Designing a minibinder against bacterial methylenetetrahydrofolate reductase

This site on methylenetetrahydrofolate reductase, an enzyme of folate metabolism, mixes aromatic and aliphatic side chains with charged residues and stretches of loop backbone. A binder has to cover the greasy surfaces without leaving the polar groups beside them short of partners. Here a 63-residue helical minibinder is varied in successive trials, each compared with the parent, meaning the best design so far. All structures and binding outcomes are computational estimates, and none has been measured.

Target sequence: MSSTGSSSIHCIRDLHSAREPGDRPVISFEFFTPKTDAGDVKLMEVTMPALMALAPDYVSVTYGAGGGTRAKTLTLVDAIQKQFDLTAMAHLTCVGHTRDEIAAILDEAKALGIRNILALRGDPPAGEAEFTTPDGGFEFSYQLVEFIRAHGDFCIGTAGFPEGHLACEGRKLADWGYLKQKVDAGANFVLTQLFFDNADFFAFRDHMVRQLGVTVPICPGILPILSSKQITRFTHLCGARIPAALQTRLEDLADDDAGATAFGIEYATAQCEELIREGVRGLHLYSLNKAHSVAAILGNLGLDHR

Starting binder: MDLIEYFIELFIKGMSYDDALEYLSENYSIYSILEIIVFYNDIAEEVGSSDEEDLREKFRKMQ

Backbone model:
């Protein structure tokens, strides 16, 4: 059989709307943009072919931290779409950009046939202690969503934070309100930041849907654990909550990376199994530019093929 | 300055990998730190070593 969707690149919103109860969820992988020529070759010649065997519905490519990778993100998305006949989404951050610069990036994306943009604020430039907006830039990511919507017929994703953004204690509900603003500004779907307790995702989803009336797809982002050190660091650095039982298990595996990876696959499988059972219709997997863990998770779920 | 370039500068000047990540995490998101981790691990794989001095030499040549 020729490829499903072989004649066109899809808007991700349409991939979601085509799904009915009982259908395979929309499956996606996220990559960080490689920083070396060898990394580019590995991604395109090794990692992407391995992931294509899993029949993903789309992939996404990060914008990169700082300015050096923005042109590369569009080039890589274009290459993935053409070489693999696969829908791909380009991340786009507004930090450090004027509106004219963003408009030029969007014009380039359109010319390349890129239909899907993940609108993000981004981190401050290296060496800056806080975010500053250049003259003619954006202060908030909802402004970026509005701008993209006004600029063209893009499918726009936005980020959701099940545990709330790190800003302030007790401001989780305010943060969720800002997400509603982004949806109202024209975002077509939400991809969440990673979380290790599905209860955080369910509370987030229930609030967005039931209290705030969000109707666009809300897709959990799942990070496979690779090592105890990696996850312990994330707890200390980013504020992602690790349930006590998970932390105890990771401590037992502190010097056993292979064991931690195997356990991480089991843990993420259980997360995804429950999410699907509770009505989730899309799974976004942070690949960390490797095929092994995400392939194992999808295999465990019976989702490694169409 | 690209955050990966900034990490490389800190690392080459003698900060340990863990100390550099902790320092950068004060102002950068989890996704930015994951990007550094993926980059660092990719380079370690290319070099065939997890020894920080081997990696410092690799990064110096990349400059």
């Amino acid at each position: 059989m020729s490829s499903t969707g072989s004649s066109s690149i899809h808007c991700i919103r349409d991939l979601h709307s085509a799904r009915e109860p009982g259908d395979r969820p929309v499956i996606s992988f996220e990559f960080f943009t490689p920083k070396t020529d060898a990394g580019d070759v590995k991604l395109m010649e090794v990692t992407m072919p391995a992931l294509m065997a899993l029949a993903p519905d789309y992939v996404s490519v990060t914008y990169g931290a700082g300015g050096g990778t923005r042109a590369k993100t569009l080039t890589l998305v274009d290459a993935i779409q053409k070489q693999f006949d696969l829908t791909a989404m380009a991340h786009l951050t507004c930090v450090g950009h004027t509106r004219d610069e963003i408009a030029a990036i969007l014009d380039e994306a359109k010319a390349l046939g890129i239909r899907n943009i993940l609108a993000l604020r981004g981190d401050p430039p290296a060496g800056e202690a806080e975010f500053t907006t250049p003259d003619g830039g954006f202060e908030f990511s909802y402004q970026l969503v509005e701008f993209i919507r006004a600029h063209g017929d893009f499918c726009i994703g936005t980020a959701g934070f099940p545990e709330g953004h790190l800003a302030c204690e007790g401001r989780k509900l305010a943060d969720w309100g800002y997400l509603k603003q982004k949806v109202d500004a024209g975002a077509n779907f939400v991809l969440t930041q990673l979380f290790f307790d599905n209860a955080d995702f369910f509370a987030f989803r229930d609030h967005m849907v039931r209290q705030l009336g969000v109707t666009v797809p809300i897709c959990p982002g799942i990070l496979p654990i690779l090592s105890s050190k990696q996850i312990t660091r994330f707890t200390h650095l980013c504020g992602a909550r690790i349930p006590a039982a998970l932390q105890t298990r990771l401590e037992d595996l502190a010097d056993d990376d292979a064991g931690a990876t195997a356990f991480g696959i089991e843990y993420a499988t259980a997360q995804c199994e429950e999410l699907i059972r509770e009505g989730v219709r899309g799974l976004h997997l942070y690949s960390l530019n490797k095929a092994h863990s995400v392939a194992a998770i999808l295999g465990n779920l019976g989702l490694d093929h169409r | 300055m690209d955050l990966i370039e900034y990490f490389i500068e800190l690392f080459i000047k003698g900060m340990s990998y863990d100390d550099a990540l902790e320092y950068l995490s004060e102002n950068y998101s989890i996704y930015s730190i994951l990007e550094i981790i993926v980059f660092y691990n990719d380079i370690a794989e290319e070099v065939g070593s997890s020894d920080e001095e081997d990696l410092r030499e690799k990064f110096r040549k990349m400059q």

In the first trial, the binder with I4L and L34I is predicted to underperform the parent. Leu4, in the binder's first helix, still meets the target's Lys35, and Ile34, in its third, still meets the target's Phe32 and Phe234. The partners are unchanged, so the contacts do not explain the loss.

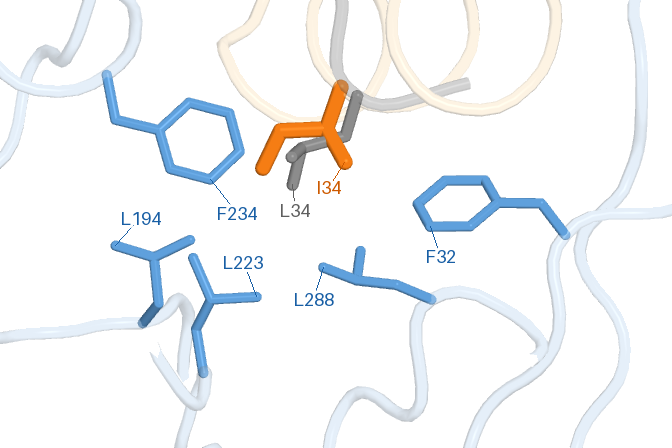
L34I near the target's Phe32, Leu223 and Phe234, with the old side chain gray, the new one orange and target residues blue. Each close-up shows one of several predicted models, with close polar atoms joined by dashes; the discussion ignores those that don't recur across predictions.

Combining D18Y, Y31Q and E45R has a neutral influence on predicted binding. In the second helix, Tyr18 gives up a salt bridge to the target's Arg233, but the binder's Asp19 forms one instead. Gln31 hydrogen bonds to the target's Gln193 and Tyr286, while Arg45 replaces salt bridges to the target's Lys42 and Lys290 with a like-charge approach to Lys42. Gains and losses may cancel.

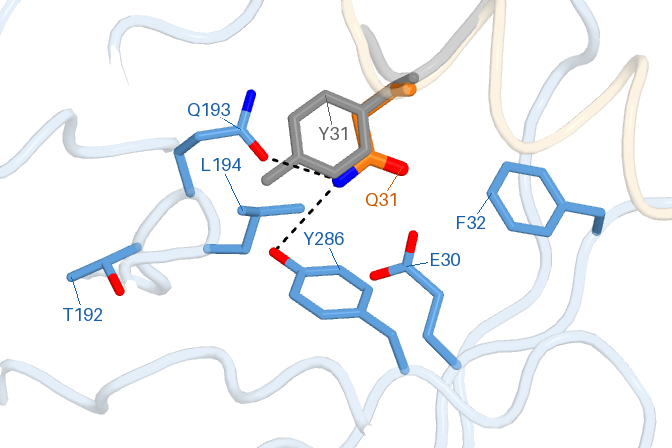
Y31Q beside the target's Phe32, Gln193 and Tyr286.

What the M1F, D18G, Y28A and E46K variant does to predicted binding is reduce it. Phe1 spreads along the target's loop from Pro124 to Ala126. However, Gly18 loses the salt bridge to the target's Arg233, Ala28 only grazes its Asp123, and Lys46 leaves its Ala38. Trimming two contacting side chains plausibly costs more than the new ring supplies.

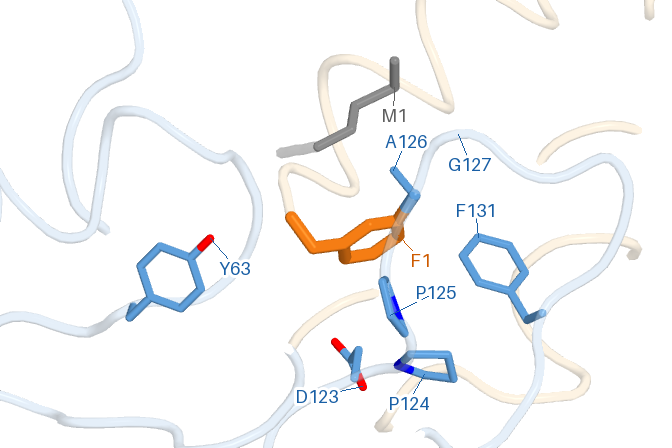
M1F by the target's Pro124, Pro125 and Ala126, with the old binder laid onto the new pose.

The binder with E22P, Y31W, I33M and E35P is expected to bind less well than the parent. Trp31 adds a hydrogen bond to the target's Gln193 and Pro22 rests against its Leu237, but Pro35 loses the salt bridge to its Lys35. Both prolines fall within helices, where the ring strains the backbone and removes a hydrogen bond donor, a likely cost.

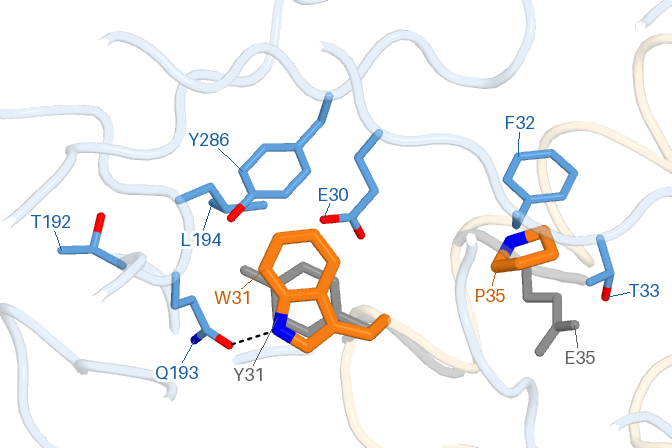
Y31W and E35P near the target's Phe32, Gln193 and Tyr286.

Together, Y6Q, N27D and F39E disfavor binding in the model. Gln6 keeps contact with the target's Ala126, and Asp27 stays off the interface. Glu39 remains against the target's Lys35 and gains a hydrogen bond to its backbone. Losing two aromatic rings might matter, but the contacts offer no clear cause.

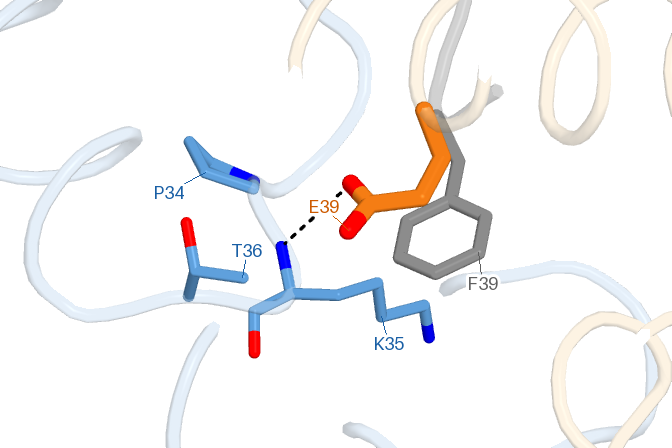
F39E beside the target's Pro34, Lys35 and Thr36.

The Y28W, Y31F and E35L variant reduces predicted binding. Trp28 extends from the target's Asp123 to Pro124, and Phe31 stays against its Tyr286. Leu35 keeps contact with the target's Phe32 but cannot pair with its Lys35, and the binder's Glu45 loses its bridge to the target's Lys42. The added nonpolar contact apparently does not make up for the other changes.

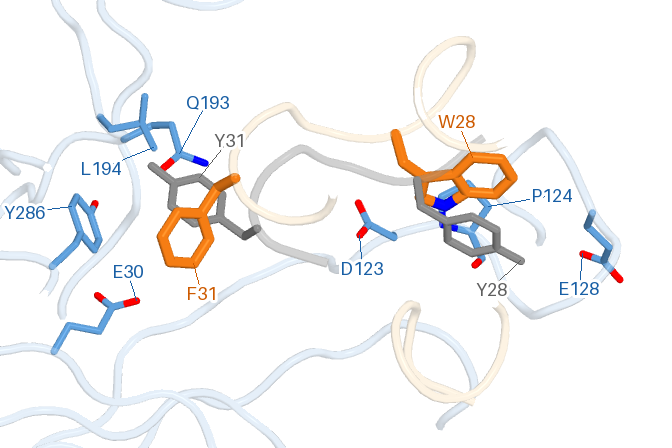
Y31F and Y28W near the target's Asp123, Pro124 and Tyr286.

The binder with N27R and Y31M is predicted to outbind the parent. Loop position 27 makes no lasting target contact before or after. Where Tyr31 leaned on the target's Tyr286, Met31 also reaches its Phe32 and Gln193. A flexible, unbranched chain may fit this partly polar recess better than a rigid ring, though an indirect effect of Arg27 cannot be excluded. Both substitutions are carried forward.

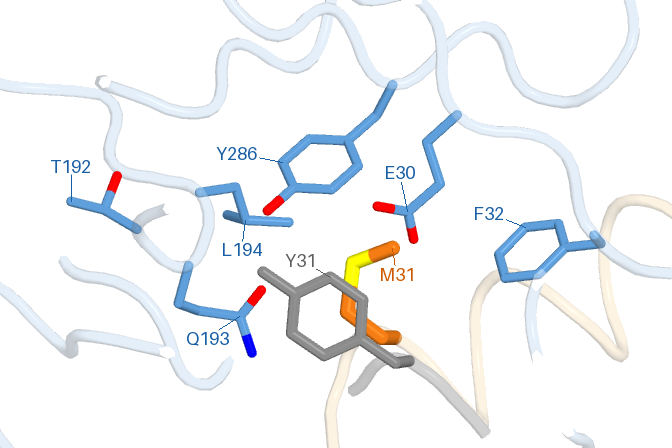
Y31M among the target's Phe32, Gln193 and Tyr286.

Introducing Y28E, N41Q and I43S disfavors computed binding. Tyr28 lay against the target's Asp123, and Glu28 now puts a negative charge beside that carboxylate. Positions 41 and 43 have little target contact either way, and the binder's Val38 and Phe39 lose contacts with the target's Phe32 and Lys35, respectively. Repulsion is a reasonable suspect, although it is not tested alone.

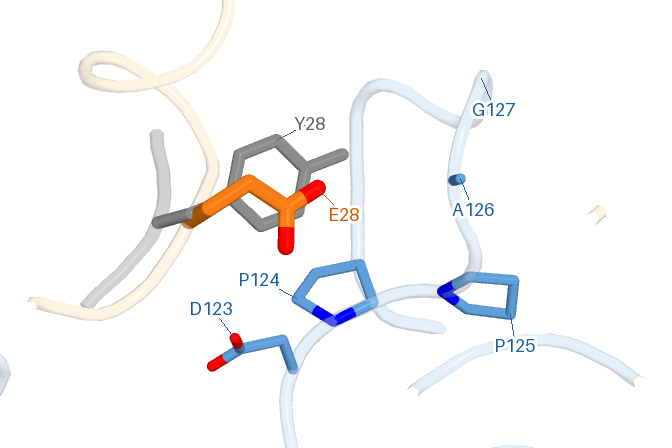
Y28E beside the target's Asp123 and Pro124.

What S25A with L34R does to predicted binding is reduce it sharply. Ala25 still touches the target's Leu237. Leu34 sat among the target's Phe32, Leu223 and Phe234, whereas Arg34 lies among Phe32, Phe234, Tyr286 and Leu288 with no salt bridge. Burying an unpaired charge is probably costly, and the binder's Met31 also loses its hold on the target's Gln193 and Tyr286.

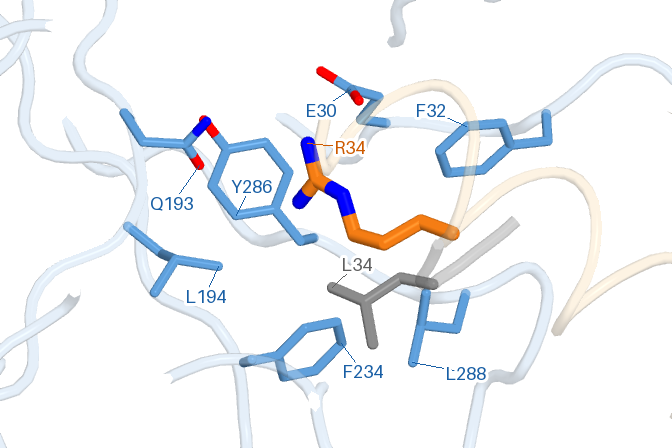
L34R among the target's Phe32, Phe234, Tyr286 and Leu288.

The binder with S32K, L34Y and F39N roughly matches the parent in the prediction. Lys32 gives up a hydrogen bond to the target's Asp123, while Asn39 gains one to the backbone of its Lys35. Tyr34 lies in the hydrophobic pocket and hydrogen bonds to the target's Thr235, which may help a larger residue to be tolerated there. The parent is retained.

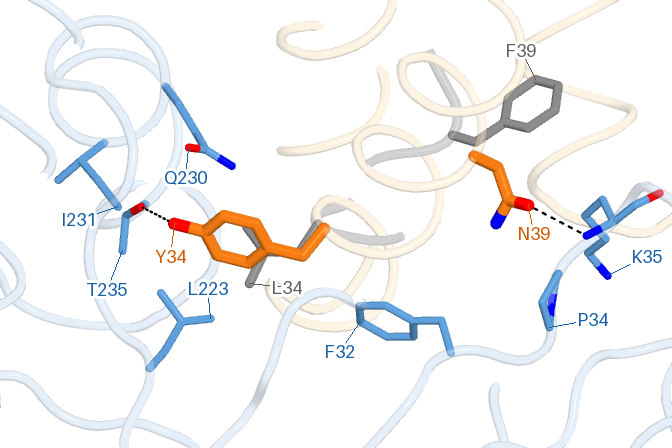
L34Y and F39N near the target's Phe32, Lys35, Leu223 and Thr235.

The set M1K, D18H and I37M has a neutral influence on modelled binding. Lys1 preserves a backbone hydrogen bond with the target's Ala126, an interaction that needs no particular side chain. His18 touches the target's Arg233 without a salt bridge, and Met37 reaches its Gln230. The charge at binder position 18 again looks dispensable.

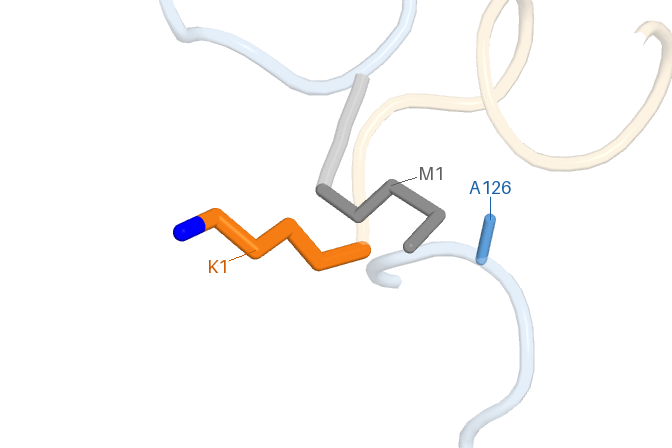
M1K beside the target's Ala126.

The L21M, I30M, L34F and E45K variant reduces expected binding. Met21 stays on the target's Leu237, Met30 shifts from its Leu194 toward Gln193 and Ala240, and Phe34 leaves its Phe32 while reaching Ile231 and Leu288. Lys45 trades the target's lysines for a salt bridge to its Asp257. The binder's Val38 and Phe39 also lose contacts, suggesting that the third helix sits less snugly.

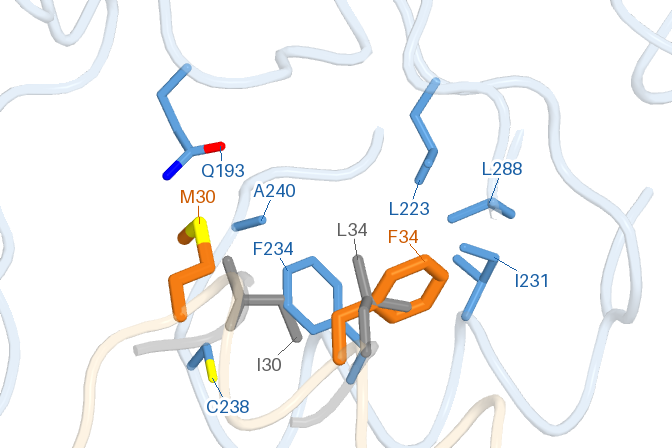
L34F and I30M near the target's Leu223, Phe234, Cys238 and Leu288.

The binder with E35K, V38P and I43G is predicted to fall short of the parent. Lys35 on the binder cannot maintain the salt bridge to Lys35 on the target, and Pro38 keeps the target's Phe32 but loses its Leu288. Proline and glycine both tend to destabilize helices, so the helix carrying much of the interface may suffer too.

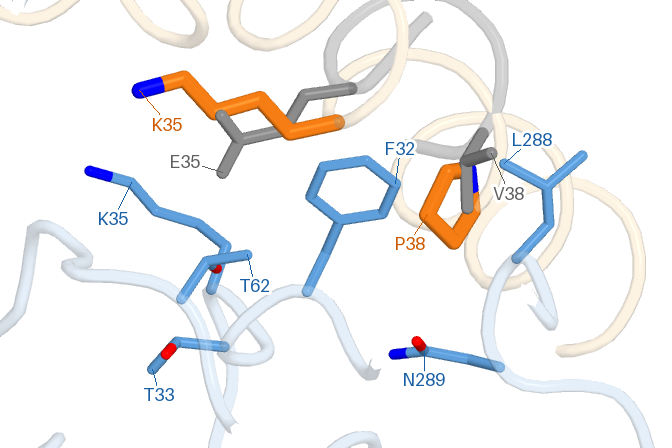
V38P and E35K near the target's Phe32, Lys35 and Leu288.

Pairing I33L with E35I has essentially no influence on predicted binding. Leu33 picks up the target's Leu237, and Ile35 touches its Phe32 and Ala65. The salt bridge from position 35 disappears, but the binder's Glu5 now pairs with the target's Lys35. That bridge from Glu35 therefore seems replaceable, and its loss may not explain the earlier declines.

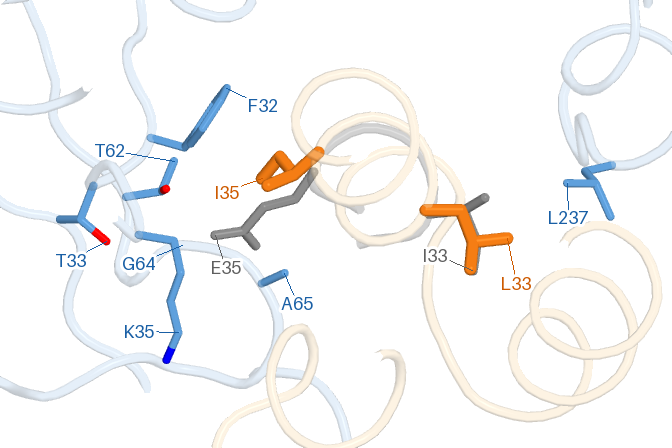
E35I and I33L near the target's Phe32, Ala65 and Leu237.

What the L3Y, Y17F and D42E variant does to predicted binding is improve it. Tyr3 settles against the target's Ala65, which Leu3 only brushed, and the binder's Asp2 gains hydrogen bonds to the backbone of the target's Gly66 and Gly67. Phe17 stays on the target's Arg233, while Glu42 gives up a bridge to its Lys290 and lies loosely near Pro34 and Lys35. Closer seating against the glycine-rich loop is a plausible cause, and all three substitutions enter the parent.

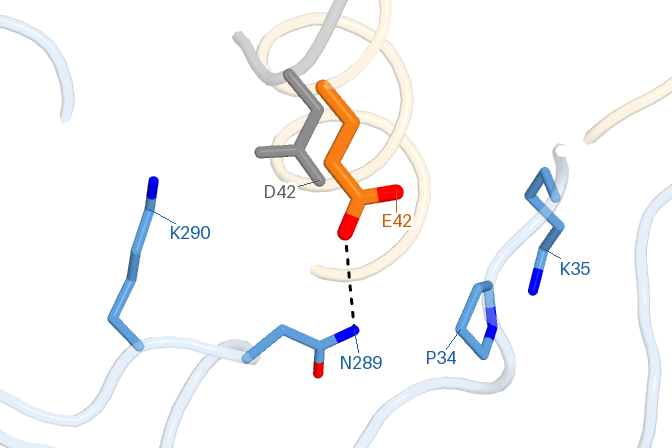
D42E near the target's Pro34, Lys35 and Lys290.

The binder with Y23K, S32A, Y40R and E46I is expected to outbind the parent. Ile46 nestles against the target's Thr36 and Ala38, small side chains that glutamate scarcely reached. Ala32 forfeits the hydrogen bond to the target's Asp123, and positions 23 and 40 remain off the interface. The binder's Asp19 and Glu22 gain salt bridges to the target's Arg233. Either the new packing or these bridges could contribute, and all four substitutions are kept.

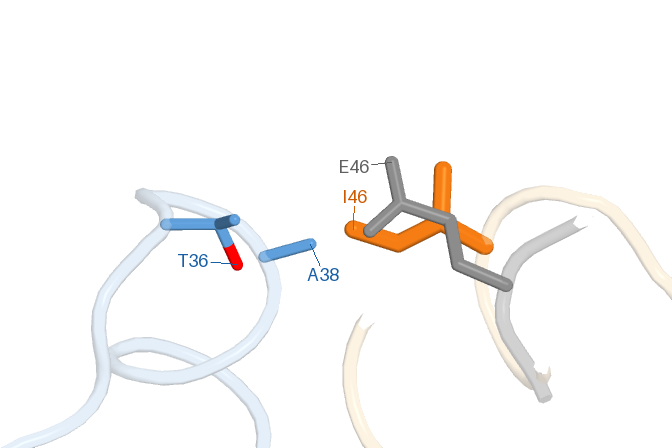
E46I beside the target's Thr36 and Ala38.

Combining L21V and L34W strongly disfavors binding in the model. Val21 keeps contact with the target's Phe234, and Trp34 adds that residue to its neighbors Phe32, Leu223 and Leu288. Elsewhere, the binder's Ile4 leaves the target's Ala65 and Gly66, and its Asp19 loses the bridge to Arg233. The indole may be too bulky for the pocket, shifting the binder despite the extra local contact.

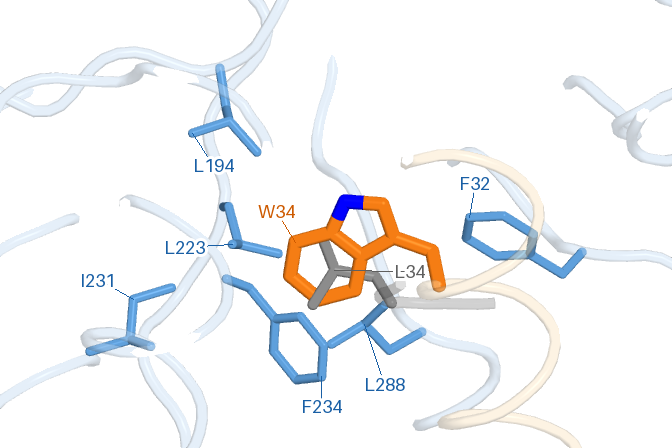
L34W among the target's Phe32, Leu223, Phe234 and Leu288.

The best design carries L3Y, Y17F, Y23K, N27R, Y31M, S32A, Y40R, D42E and E46I. It is predicted to bind far better than the starting binder, with a confidently modelled interface.

Final binder: MDYIEYFIELFIKGMSFDDALEKLSERYSIMAILEIIVFRNEIAEIVGSSDEEDLREKFRKMQ

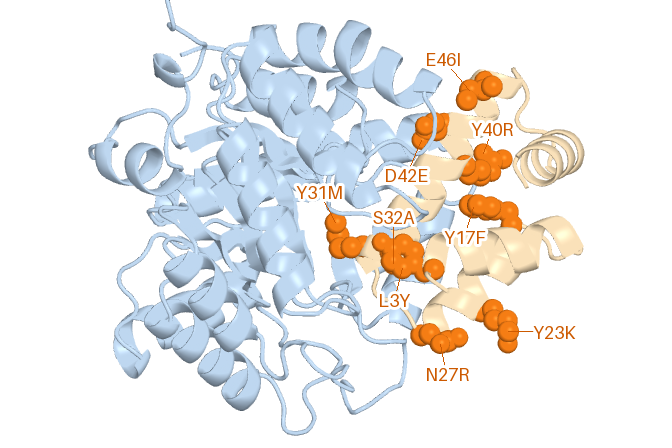
The final complex, with the target pale blue, the binder pale orange and side chains that differ from the start as orange spheres.

Since every trial changes several residues, the lessons for single positions are inferences. The predictions favor an intact third helix with a nonpolar face: binder Ile30 against the target's Leu194 and Cys238, flexible Met31 by its Gln193 and Tyr286, and Leu34 and Val38 against its Phe32 and Leu288. No variant at position 34 is predicted to beat leucine, and only the one with tyrosine keeps pace.

Around that core, the predictions favor binder Asp2, Tyr3 and Ile4 against the target's Ala65 loop, Tyr28 against its Asp123, and Ile46 over its Thr36 and Ala38. Acidic side chains suit the basic rim, with binder Asp18, Asp19 and Glu22 meeting the target's Arg233, Glu35 its Lys35 and Glu45 its Lys42, although individual bridges appear replaceable. In the final model, binder Glu42 also hydrogen bonds to the target's backbone at Lys35 and Thr36. The predictions argue against arginine or tryptophan at position 34, an acid at position 28, and prolines within the contacting helices.